Fitting a minibinder to a Corynebacterium metallophosphoesterase

A tryptophan is the most distinctive residue of this site, set in a loop with a glutamate, a serine and a pair of lysines. The target is a metallophosphoesterase family protein from Corynebacterium, possibly just one domain of it, and the binder is a 76-residue miniprotein.

Target sequence: MSTHLAIFGDFHLGAPFCPGVQWVIDKLEGHPVDVVIFTGDLVDMRHGTAADIDAAADLFRHITTEMNLPVVMIWGNHDAAQDLASQFPDIPGVYRPRSTDAVDKLSVPGVPVDFYGINVAQRLDERDVVELFPPAEEGTAVGIFHTSLTGEWSKKPCLPATREALYAKGYDAWALGHVHAPHDFDGPVPMAWPGTGRMLFWEV

Starting binder: QDPDFDFDGDGVIDDLLRYVSIIRYLEDNDDDYDDADIEPIFAFIRRLLYINFGLDERMSDEEVIERVYQLAEENQ

Every structure and outcome here is computed, and none is measured at the bench.

At the start, the binder's first helix lays Arg18, Tyr19, Ile22 and Tyr25 across a surface that includes the target's Phe17, His180 and Thr196. An acidic binder loop passes the target's Arg46, and the second helix runs by that tryptophan, Trp153. Each mutant is built on and compared with the best design so far, called the parent. Substitutions always refer to the binder.

What does p.Asp34Glu do in the acidic loop? The prediction is essentially unchanged, and the parent stays. Aspartate rests against the target's Lys155, while the longer glutamate only grazes it. The binder's Asp30 gains a salt bridge to the target's Arg46, with no net benefit.

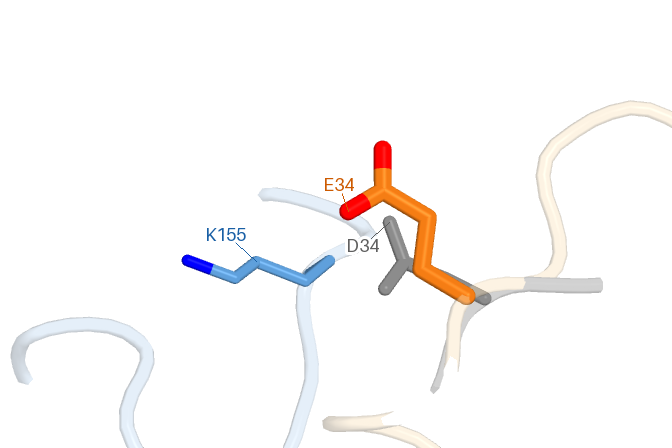
The p.Asp34Glu substitution by target Lys155, with the old side chain gray, the new one orange and the target blue. In every panel, a dashed line is a polar contact in that particular model; the description keeps to bonds found in a majority of the models.

How does p.Gln1Pro/p.Ser21Phe/p.Asp32Glu fare? It comes out far behind in the prediction and is dropped. Position 1 has little contact either way. Phe21, in the first helix, presses on the target's Pro16 and Phe17 where serine only brushed them, but the binder's Arg18 loses its hold on target Phe17 and Thr196. In the loop, Glu32 gives up aspartate's salt bridges to target Arg46 and Arg123. Crowding by the new ring and the lost charge pairs are both plausible causes.

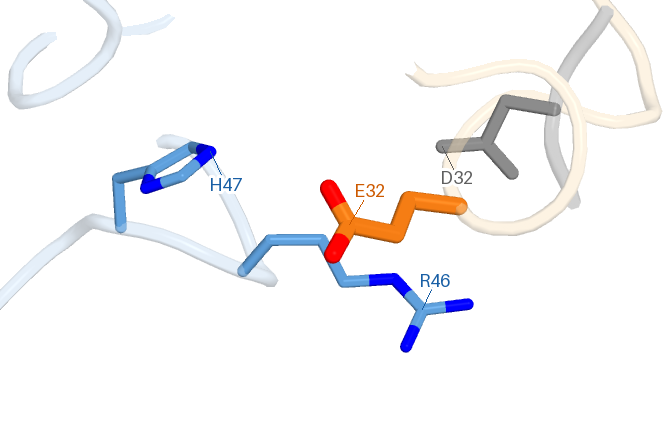
The p.Asp32Glu substitution near target Arg46 and His47, with the parent laid onto the new pose.

What about p.Asp37Gln, in the second helix? It is predicted to improve binding and becomes the parent. Aspartate hydrogen-bonds to the target's Ser154 and pairs with its Lys156. Glutamine instead lies against target Ser154 and Val179 and hydrogen-bonds to the backbone of His180. Its extra length and its amide, which can donate hydrogen bonds as well as accept them, seem worth more here than the charge.

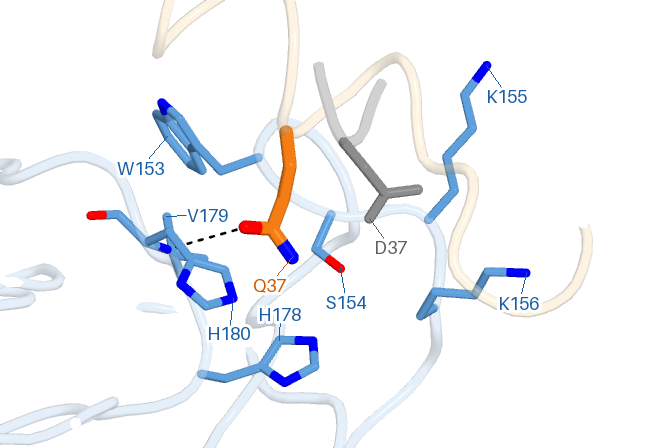
The p.Asp37Gln substitution among target residues Trp153 to Lys156 and His178 to His180.

Does p.Asn29Gly/p.Tyr33Leu/p.Ile41Val make a difference? It finishes level with the parent in the prediction and is not kept. In the loop, Gly29 loses most of asparagine's contact with the target's Arg46, and Leu33 loses tyrosine's faint touch on Lys156. In the second helix, Val41 draws back from target Ala181. The binder's Phe7 newly meets target Pro182 and Gly197, which may offset these losses.

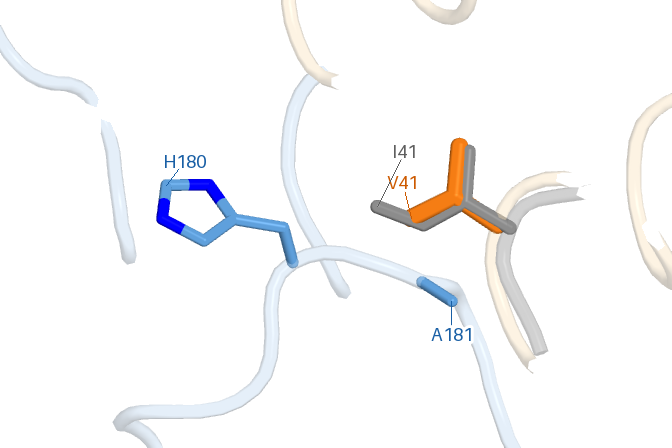
The p.Ile41Val substitution beside target His180 and Ala181.

What happens when p.Ala36Gly removes a methyl group from the second helix? The mutant comes out ahead in the prediction and takes over as parent. Alanine sits against the target's Ser154 and Lys155, whereas glycine only skims that loop. Glycine usually costs a helix stability, but here the extra room or flexibility may let its neighbors settle. In the new model, the binder's Tyr33 hydrogen-bonds to target Asp44 and lies against Met45, Arg46 and His78, while binder Gln37 reaches the backbone of both His178 and His180.

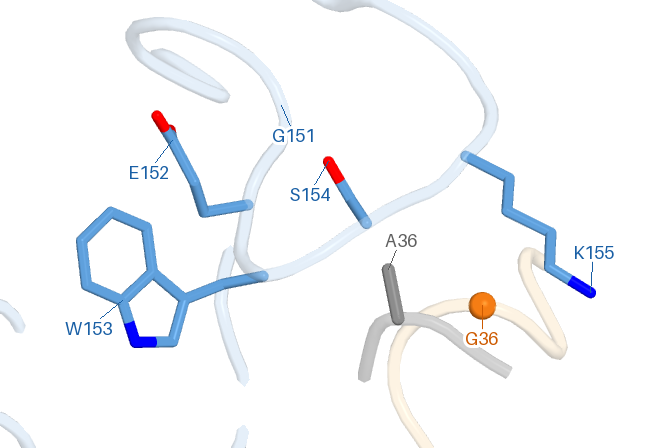
The p.Ala36Gly substitution alongside target residues Gly151 to Lys155.

Where does p.Pro3Gly/p.Asn29Gln/p.Gln37Leu land? It is predicted to impair binding severely, so the parent stands. Position 3, near the N terminus, makes only glancing contact, and Gln29 retains a hydrogen bond to the target's Arg46. Leu37 lies along target Trp153 to Lys155, with a backbone hydrogen bond to Trp153, but has no amide for the backbone of His178 and His180. That loss is the likeliest cause, though this mutant cannot isolate it.

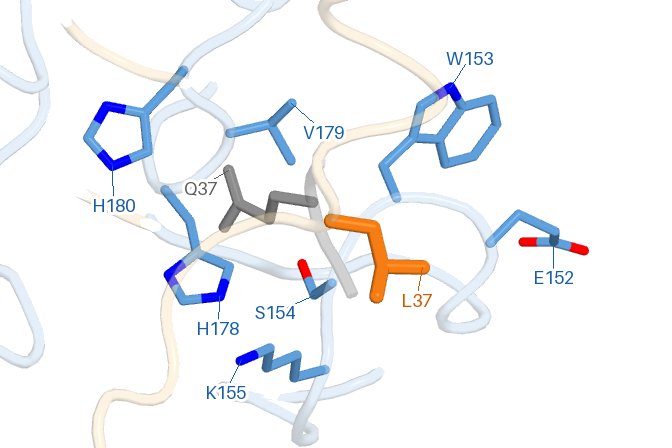
The p.Gln37Leu substitution between target residues Glu152 to Lys155 and His178 to His180.

How does the first helix, with the loop after it, take p.Tyr19Val/p.Tyr25His/p.Asn29Tyr? The mutant falls far behind in the prediction and is discarded. It has no reliable modelled placement, so only the parent's contacts can be read. There, the binder's Tyr19 rests on target Pro182 and hydrogen-bonds to the backbone of Thr196. Binder Tyr25 covers target Phe17 and bonds to Asp44 and His47, and binder Asn29 bonds to Arg46. Replacing both tyrosines with smaller residues probably removes too much, but the blame cannot be divided.

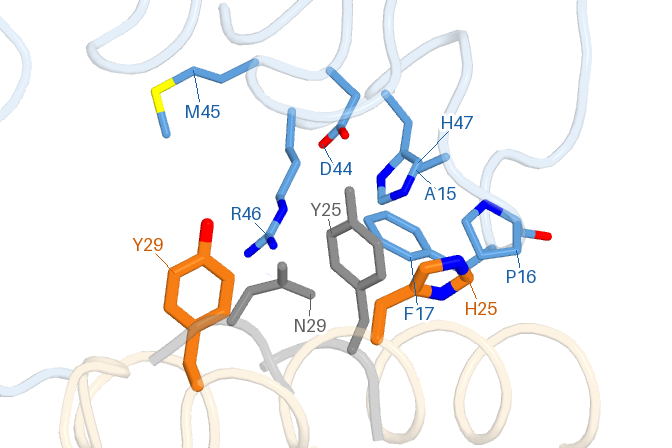
The p.Tyr25His and p.Asn29Tyr substitutions laid onto the parent's pose, near target Phe17, Asp44, Arg46 and His47.

What comes of p.Ile22Leu/p.Tyr33Arg/p.Pro40Met? Predicted binding is much weaker, and the parent is retained. Leu22 keeps the target's Phe17 and His180 but misses Thr196, while Met40, in the second helix, extends from target Trp153 to Ala181 and His183. Arg33 abandons tyrosine's contacts around target Asp44 and Arg46, perhaps because a positive charge is unwelcome near that arginine. The binder's Arg18 also loses its hydrogen bond to target Phe17.

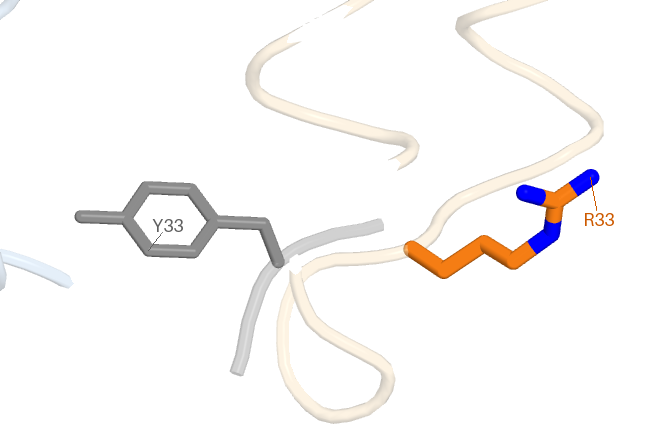
The p.Tyr33Arg substitution with the parent laid onto the new pose, where no target residue is near enough to draw.

And p.Ile22Leu/p.Asp30Glu/p.Pro40Ser? The prediction hardly moves, and the parent remains. Leu22 again misses the target's Thr196, Glu30 loses a backbone hydrogen bond to target Lys156, and Ser40 only brushes Trp153. Leucine is evidently tolerable at 22, which suggests that the previous mutant's trouble involves Arg33 or Met40.

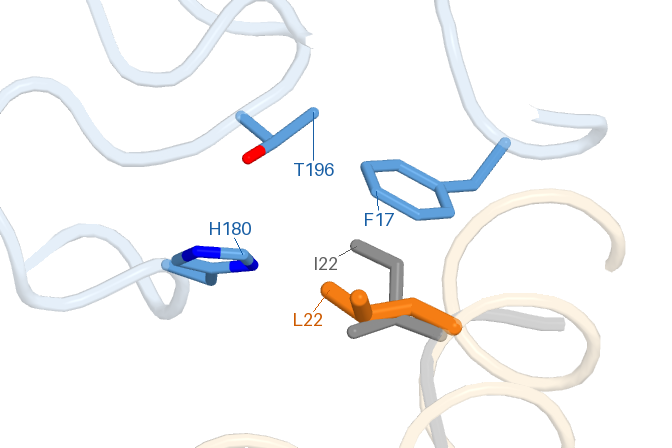
The p.Ile22Leu substitution among target Phe17, His180 and Thr196.

What does p.Ile22Arg do on its own? It is predicted to impair binding sharply and is set aside. Arginine still meets the target's Phe17 and His180, even hydrogen-bonding to the histidine, but loses Thr196. Leucine loses that contact too, so the likelier problem is a long, charged side chain in a spot suited to a compact hydrocarbon. Its neighbors suffer as well: binder Arg18 loses its bond to target Phe17, and binder Tyr25 no longer rests on target Asp44.

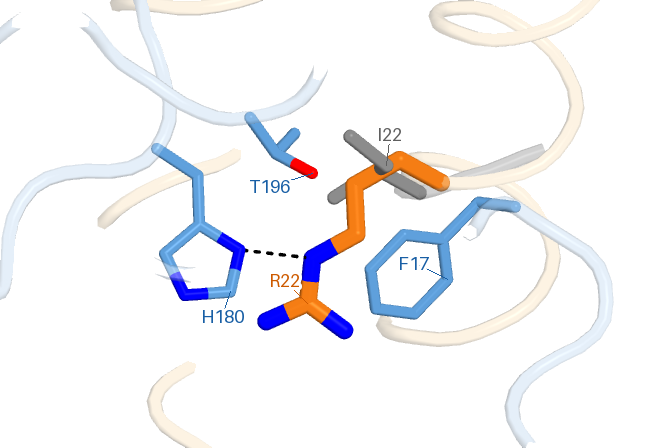
The p.Ile22Arg substitution among target Phe17, His180 and Thr196.

How does p.Asp2Gly/p.Pro40Asn/p.Phe44Tyr compare? It comes out ahead in the prediction, and all three substitutions pass into the new parent. Position 2 has no lasting target contact before or after. Asn40 keeps proline's contact with the target's Trp153 and adds a hydrogen bond to the backbone of Glu152. Binder Tyr44, in the second helix, sits on target Pro182 just as phenylalanine does. The new bond is an appealing explanation, but no substitution here is tested alone.

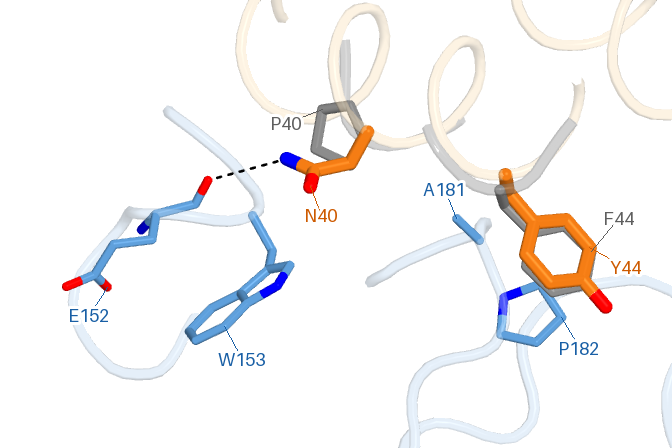
The p.Pro40Asn and p.Phe44Tyr substitutions by target Glu152, Trp153, Ala181 and Pro182.

What is the effect of p.Gln37Ile? Predicted binding drops steeply, and glutamine stays. Isoleucine touches the target's His180 but loses the hydrogen bonds to the backbone of Trp153, His178 and His180. The binder's Asn40 also lets go of target Glu152. This lone substitution supports the idea that nonpolar bulk cannot replace the amide.

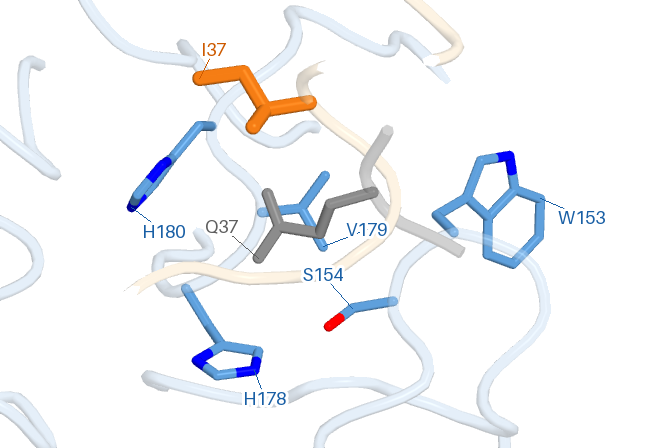
The p.Gln37Ile substitution near target Trp153, Ser154, His178 and His180.

What about a hydroxyl there, with p.Gln37Thr? This too lands far behind the parent in the prediction and is not kept. The model finds no dependable arrangement for the complex, so there are no new contacts to read. Threonine is polar, but presumably too short to bridge the target's loops as glutamine does.

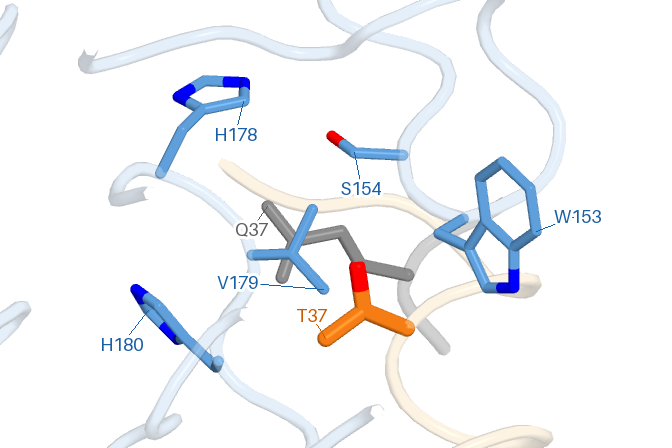
The p.Gln37Thr substitution near target Trp153, Ser154, His178 and His180.

Does p.Ile41Met change things in the second helix? Predicted binding is about the same, and isoleucine stays. Methionine settles against the target's His180 and Ala181, which isoleucine only grazes in this parent. The binder's Asp28 also pairs with target Arg46. The contacts do not explain why these additions bring no gain.

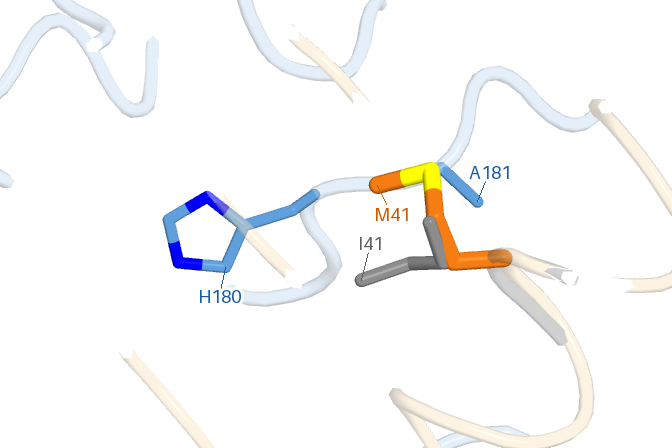
The p.Ile41Met substitution beside target His180 and Ala181.

How does p.Tyr44Met fare further along that helix? It is predicted to impair binding, so tyrosine is kept. Methionine still touches the target's Pro182 and adds Ala181. Aromatic rings stack well against proline, and a flexible chain is probably a poorer partner despite its extra contact.

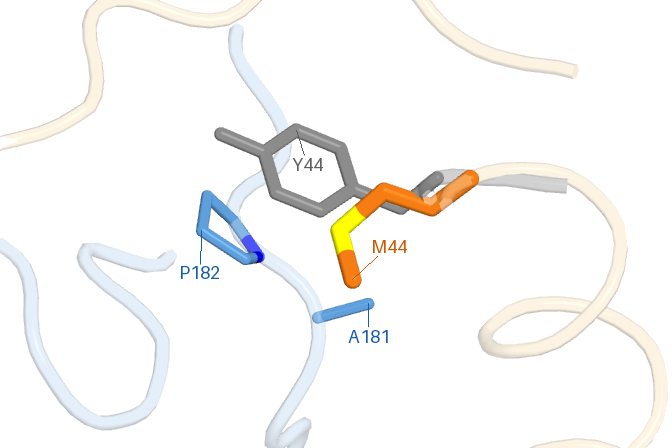
The p.Tyr44Met substitution against target Ala181 and Pro182.

The best design overall carries p.Asp2Gly/p.Ala36Gly/p.Asp37Gln/p.Pro40Asn/p.Phe44Tyr. It comes out far ahead of the start in the prediction, with a confidently modelled interface.

Final binder: QGPDFDFDGDGVIDDLLRYVSIIRYLEDNDDDYDDGQIENIFAYIRRLLYINFGLDERMSDEEVIERVYQLAEENQ

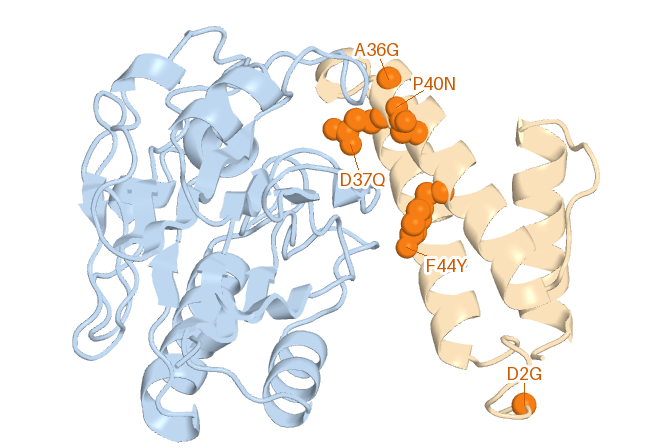
The final complex, with the target pale blue, the binder pale orange and the side chains that differ from the start as orange spheres.

The clearest preference in these predictions is for glutamine at binder position 37, bonding to the backbone of target His178 and His180. Aspartate does less well, and isoleucine and threonine do far worse. Around it, the predictions favor glycine over alanine at 36 and an aromatic ring over methionine at 44, facing target Pro182. Asparagine at 40 fits against target Trp153, though its own contribution is uncertain, and position 41 accepts several nonpolar side chains.

In the first helix, the predictions favor isoleucine or leucine at 22, against target Phe17 and His180, and argue against arginine there. Binder Arg18, Tyr19 and Tyr25 carry much of the remaining interface, and Asp32 pairs with target Arg46, so all look worth keeping, although none is tested alone. Above all, avoid trading the modelled hydrogen bonds to this target's backbone for extra bulk.